# Reading a nanobody interface on Cmr5

The starting design is a 116-residue nanobody that sits against a largely helical patch of Cmr5, a bacterial protein associated with the CRISPR type III-B/RAMP module. Every structure here is a prediction, and effects on binding are computed from those models rather than measured.

Target sequence: MTNLDFLSMKTGQAMVEGKGPVKDKENVATKGLGVLLENGPYGLMLYLQTAKSDIAKHYLKELVGLCGEKHVAIYLGKPAPSGQNLKEIAAWLRELAQELERYLFVKGLWEQSLTYARYHAKALDDGGASGASKAQEEGE

Starting nanobody: QVQLQESGGGLVQAGGSLRLSCAASGNLSSSAPAGWYRQAPGKEREFVAGIRGRSTSYADSVKGRFTISRDNAKNTVYLQMNSLKPEDTAVYYCAAVDRRTFDLYWGQGTQVTVSS

This is the structural model for those sequences.
């Protein structure tokens, strides 16, 4: 039960641990949530792929990678594609969409992940997050 | 209390066949999404085959050789393994997810050893 919340939190954190300005990370998460709400997972995939942003590509990688976790993959009946091939990801989402339960499950999981990513990006922007983004040097 | 029990593993020569069974007991729907994973020594557990409803899927390395199926009346999932190769040697784990609670269950694993 609780493993799904943990996976969403972990994925949201991993999304913002990539390179790029924190403001852009928050913006992509916020716009991504809007697209997801209106157009579902397939629309979000297209938005993230076409945004011509390393942040958006990283977000798509993390969201798809979440659906490769064993818990999620078994529930869906197959793991998500392991690569970043748009054609494969699109085909995978179209297959999931043939059963609304699976498609809405992915929508909810991705929504929670983007929500956590937005909150993590806000935390990084608040000054206290500069300590968290220190990632490389401990004891500096 | 849900339990999964694998059976059917063993030693077989390359080119041979084995059929693995995964029997579920307890309060788990016979339609629960399920799958087979395997773990070779020194490697991570990897996807082999999955089943959800009538939909089946396979890792590229086993397509055409392995077949997943289920018998809902017996609450049992099968993995028919044909044309076995030494690289198929691993502990094979059955897994299932309860659609209602999203709890993940694993069996204890069954050893498959393919000798040349």
């Amino acid at each position: 039960m609780t493993n799904l919340d943990f996976l969403s939190m972990k994925t949201g954190q991993a999304m913002v641990e990539g390179k790029g300005p924190v403001k852009d990370k928050e913006n992509v998460a916020t716009k991504g949530l809007g697209v997801l709400l209106e157009n579902g997972p397939y629309g979000l995939m297209l938005y993230l792929q076409t945004a011509k942003s390393d942040i958006a590509k990283h977000y798509l990688k993390e969201l798809v990678g979440l659906c490769g976790e064993k818990h999620v993959a078994i529930y869906l009946g197959k793991p998500a594609p392991s690569g970043q091939n748009l054609k494969e990801i699109a085909a995978w989402l179209r297959e999931l969409a043939q059963e609304l339960e699976r498609y809405l499950f992915v929508k909810g999981l991705w929504e929670q992940s983007l929500t956590y990513a937005r909150y993590h990006a806000k935390a990084l922007d608040d000054g206290g997050a500069s300590g968290a983004s220190k990632a490389q040097e401990e004891g500096e | 209390q849900v339990q999964l029990q694998e059976s059917g593993g063993g030693l077989v020569q390359a080119g041979g066949s084995l059929r693995l069974s995964c029997a579920a007991s307890g309060n788990l729907s016979s339609s629960a999404p399920a799958g087979w994973y395997r773990q070779a020594p020194g490697k991570e557990r990897e996807f082999v085959a999955g089943i959800r409803g009538r939909s089946t899927s396979y890792a590229d390395s086993v397509k055409g050789r392995f077949t997943i199926s289920r018998d809902n009346a017996k609450n049992t999932v099968y993995l028919q393994m044909n044309s076995l190769k030494p690289e198929d040697t691993a502990v094979y784990y059955c897994a299932a997810v309860d659609r209602r609670t999203f709890d993940l269950y694993w069996g204890q694993g069954t050893q498959v050893t393919v000798s040349s």

Numbering runs sequentially along each chain, not by an antibody scheme. The nanobody's framework residues Y37 and W106 rest on the target's K70 and I74, while CDR3 covers the target's L4, H71, Y75 and F105. The binder's R52 and R99 form salt bridges with the target's E99 and E101, and its F47 and S57 meet the target loop from G77 to P79. Each design is compared with the parent, the best design up to that point.

## The CDR3 loop

What does D103T do in the binder's CDR3?

Predicted binding is unchanged, and the parent stays. The aspartate only grazes the target's M1, and the threonine only grazes its H71. With so little contact, the charge probably matters little.

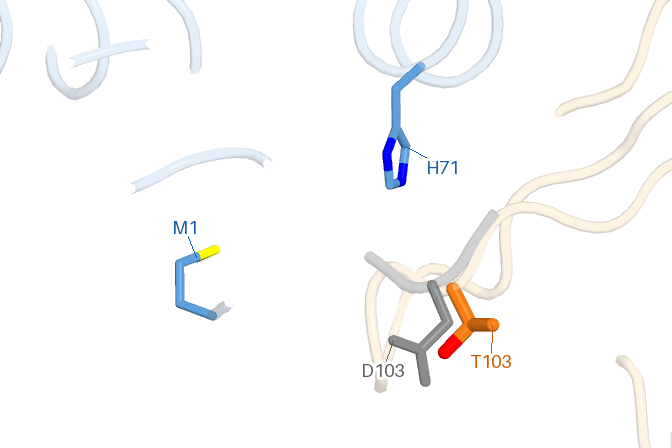
D103T beside the target's M1 and H71, with the old side chain gray, the new one orange and target residues blue. Each close-up shows one of several predicted models, with close polar atoms joined by dashes; the description keeps to bonds found in a majority of the models.

How does R99K, also in CDR3, compare?

It is predicted to be harmless, with no gain to carry forward. Lysine keeps the arginine's contact with the target's Y75 and its salt bridge to E101, but loses the bridge to E99. Keeping a positive charge near this acidic pair may be enough.

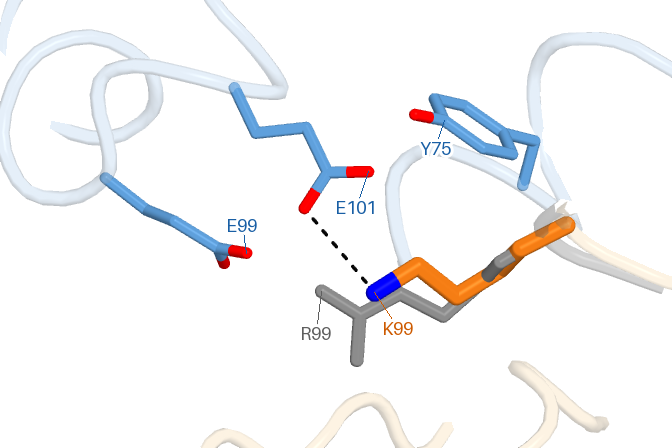
R99K with the target's Y75, E99 and E101.

## CDR2 and the edge of CDR3

What follows from R52G in the binder's CDR2?

This design is expected to be a weaker binder and is dropped. Arginine hydrogen-bonds to the backbone of the target's Y75, lies against Y75, L76 and R102, and pairs with E99 and E101. Glycine offers only a backbone hydrogen bond to the target's R102. The binder's R54 and S55 gain hydrogen bonds to the target, but apparently cannot make up the loss.

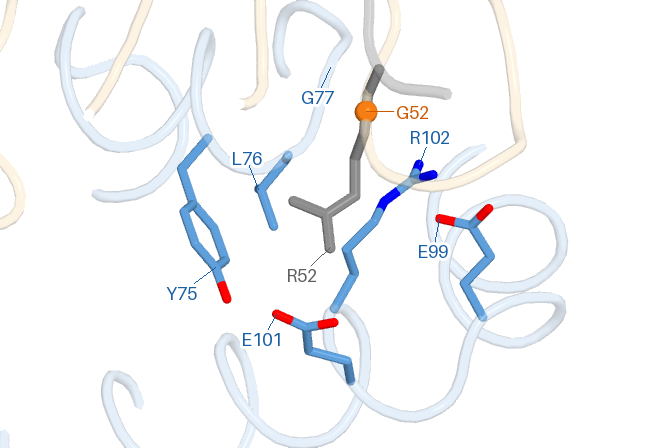
R52G with the target's Y75, L76, E99, E101 and R102.

What about S57Y, further along CDR2?

Predicted binding stays about level, so the parent is kept. Serine touches the target's K78 and hydrogen-bonds to the G77 backbone. Tyrosine gives up that bond, leans on the target's G77, K78 and E95, and hydrogen-bonds to its R102. Elsewhere, the binder's V97 loses contact with the target's Y75, so gains and losses may cancel.

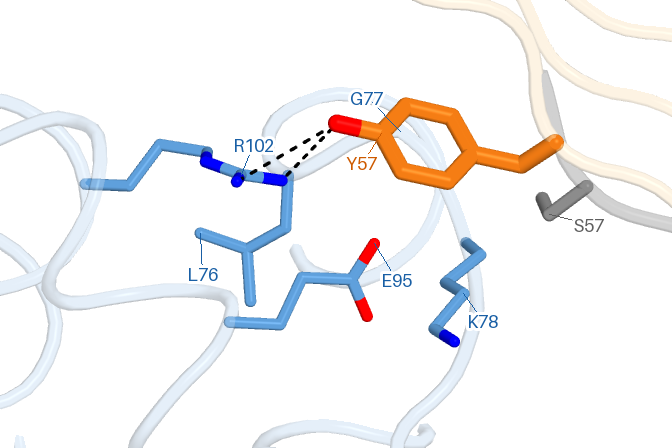
S57Y with the target's G77, K78, E95 and R102.

Does D103E in CDR3 make a difference?

No change in binding is predicted, and the mutation is left behind. Glutamate brushes the target's H71, whereas aspartate brushed its M1. As with threonine, the side chain seems too peripheral to count.

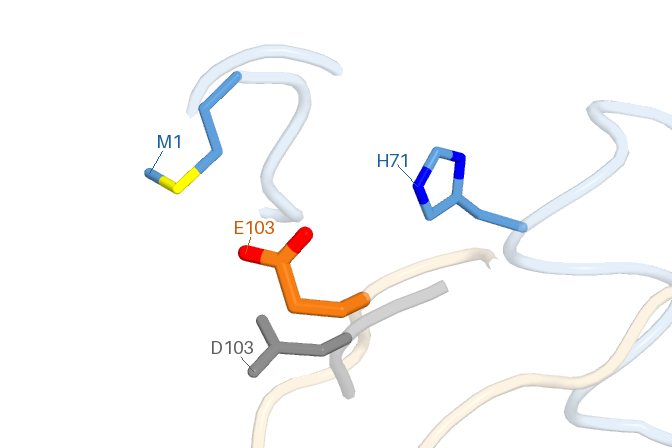
D103E with the target's M1 and H71.

How does the binder fare with R52L?

Predicted binding is sharply reduced, and the design is discarded. Leucine touches only the target's R102, with neither salt bridges nor the hydrogen bond to Y75. Removing the repulsion between the two arginines does not appear to compensate. Leucine fares worse than glycine, perhaps because it lacks the new loop hydrogen bonds seen with glycine.

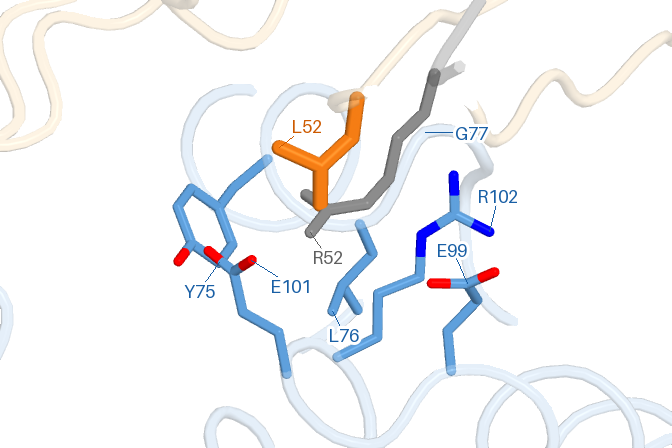
R52L with the target's Y75, L76, E99, E101 and R102.

## The surface facing the target's I74

What is the effect of A95I at the base of CDR3?

It is predicted to be harmful, so alanine stays. Both side chains rest on the target's I74, and the larger one finds no new partner. The binder's P33 and F47 gain contacts while its R52 loses touch with the target's L76, suggesting that the bulk nudges the whole interface.

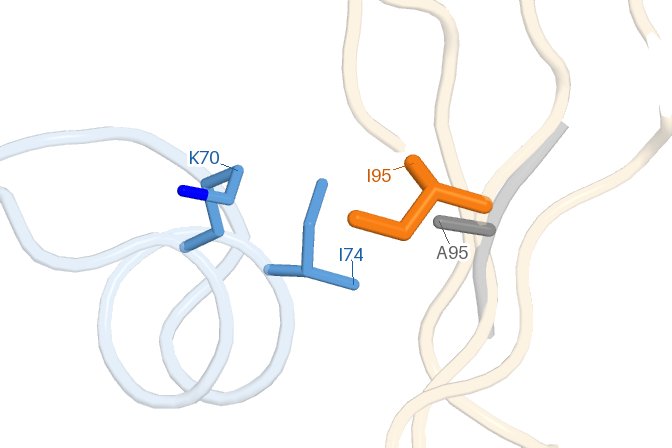
A95I with the target's K70 and I74.

What happens with G35Y in the binder's CDR1?

The mutation is predicted to diminish binding greatly and is rejected. Glycine just skims the target's I74, while the tyrosine design yields no reliable bound arrangement. Its contacts cannot be read, but the ring may not fit where the two proteins lie so close.

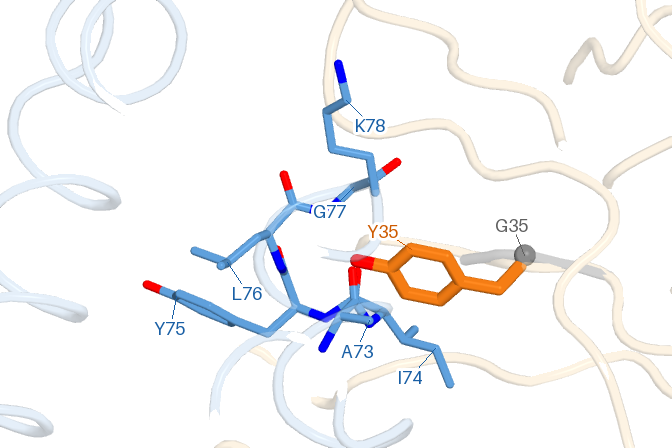
G35Y laid onto the parent's pose, with the target's A73 to K78.

And A95W in CDR3?

This design is expected to be a far weaker binder, and the parent stands. Alanine sits against the target's I74, but with tryptophan the model cannot place the nanobody with confidence. Together with isoleucine, this suggests a tight space where more bulk costs more.

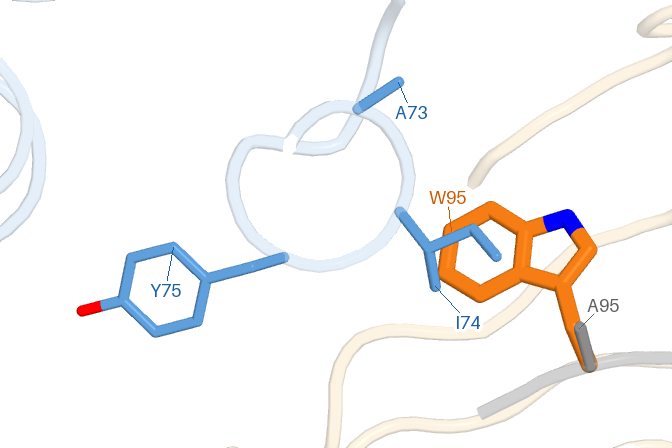
A95W laid onto the parent's pose, with the target's A73, I74 and Y75.

## The CDRs along the target's helix and loop

Where does S57A in CDR2 leave the design?

Predicted binding is improved, and this becomes the parent. Alanine keeps the contact with the target's K78 but loses serine's hydrogen bond to the G77 backbone. Tyrosine also lost that bond at no net cost, so it seems dispensable. The contacts do not explain the gain itself.

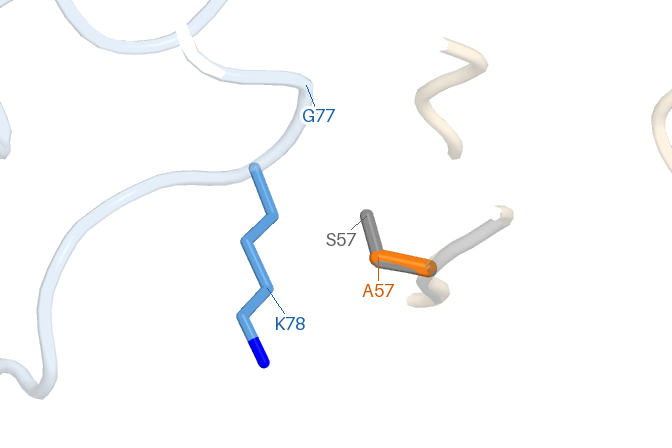
S57A with the target's G77 and K78.

What does F102L in CDR3 do on top of S57A?

The design is predicted to bind more tightly, and the new parent carries both mutations. Here, phenylalanine touches the target's L4, H71, V72, Y75 and F105. Leucine retains L4, Y75 and F105, plus a backbone hydrogen bond to H71, and the binder's R52 regains its packing against the target's Y75. A smaller, nonaromatic side chain may settle more comfortably into this hydrophobic patch.

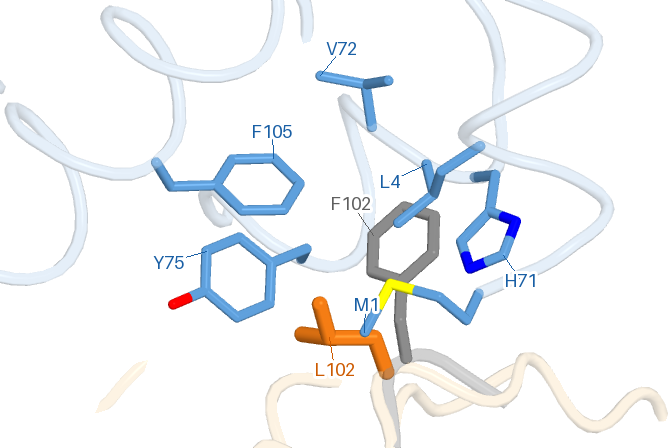
F102L with the target's L4, H71, V72, Y75 and F105.

How does this parent respond to R52Q in CDR2?

Predicted binding falls steeply, so arginine is retained. Glutamine preserves the hydrogen bond to the target's Y75 backbone and touches L76, G77 and R102, but cannot form salt bridges. The binder's R99 also loses its bridge to the target's E99. Glycine, leucine and glutamine all lack positive charge, which points to that charge as a key contribution.

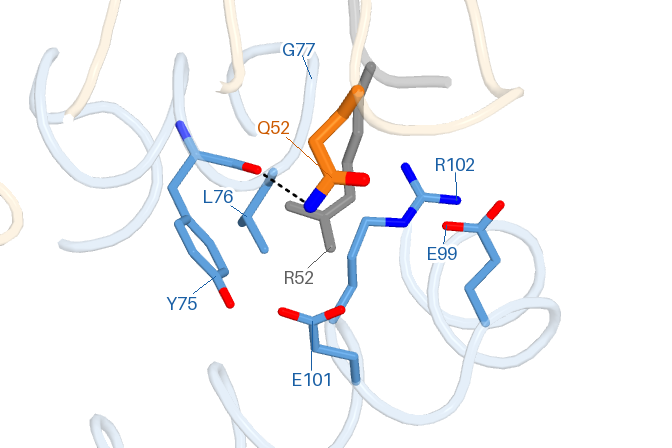
R52Q with the target's Y75, L76, G77, E99, E101 and R102.

What comes of G35L in CDR1?

It is predicted to be very harmful and is not kept. Glycine has no consistent target contact in this parent, and leucine leaves the model without a trustworthy pose. The glycine's value may lie in the room it leaves.

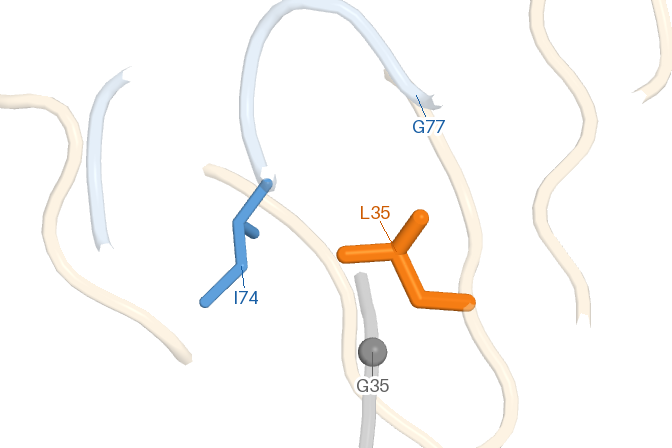
G35L with the target's I74 and G77.

Does I51L in CDR2 shift the outcome?

Predicted binding is essentially the same, and the parent remains. Isoleucine and leucine each make only glancing contact with the target's G77, so the target probably scarcely senses the swap.

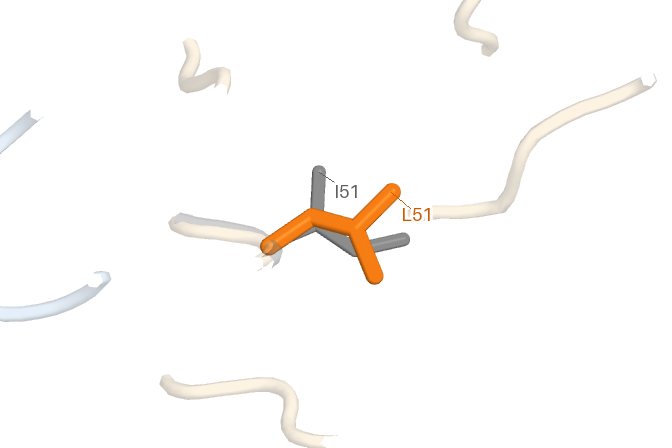
I51L, with no target residue near enough to be drawn.

What does G35H in CDR1 bring?

The design is predicted to bind more weakly and is set aside. Unlike glycine, histidine presses on the target's A73, I74, G77 and K78 and hydrogen-bonds to the backbones of A73 and G77. However, the binder's A95 loses the target's I74, its R45 loses K70, and its L102 loses the hydrogen bond to H71. Histidine's polar bonds may make it less costly than tyrosine or leucine, but it still seems to displace its neighbors.

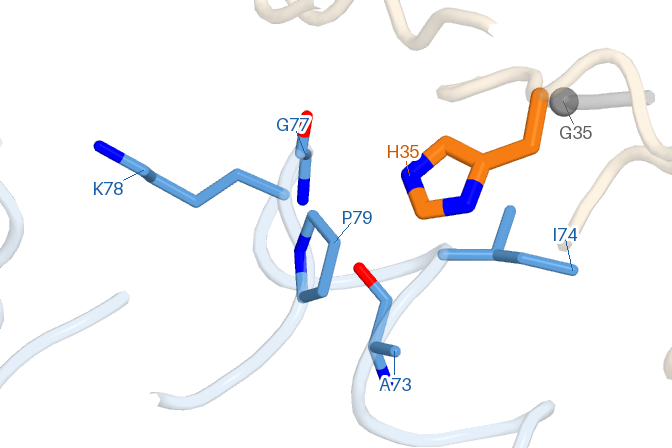
G35H with the target's A73, I74, G77, K78 and P79.

## What Cmr5 wants from a binder

The best design overall carries S57A and F102L. It has a confidently modelled interface and is expected to be a stronger binder than the starting nanobody.

Final nanobody: QVQLQESGGGLVQAGGSLRLSCAASGNLSSSAPAGWYRQAPGKEREFVAGIRGRSTAYADSVKGRFTISRDNAKNTVYLQMNSLKPEDTAVYYCAAVDRRTLDLYWGQGTQVTVSS

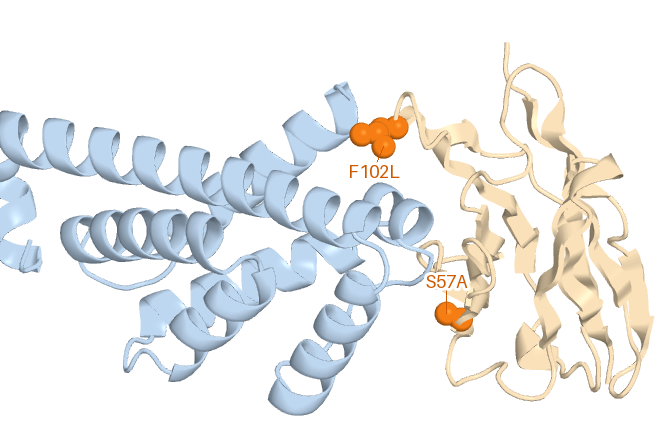
The final complex, with the target pale blue, the binder pale orange and the mutated side chains as orange spheres.

The predictions favor arginine at binder position 52, reaching the target's E99, E101 and Y75 backbone. Either arginine or lysine serves at binder position 99. They prefer leucine to phenylalanine at binder position 102, against the target's L4, Y75 and F105, and alanine at position 57, beside the target's K78. The binder's P33, Y37, V97, L104 and W106 cover the target's K70 to Y75 stretch, though none was varied. Binder positions 51 and 103 tolerate the swaps tried.

Near the target's I74, the predictions favor keeping the binder's G35 and A95 small. They argue against adding bulk at either site, even when it brings new contacts, and against removing the charge of the binder's R52.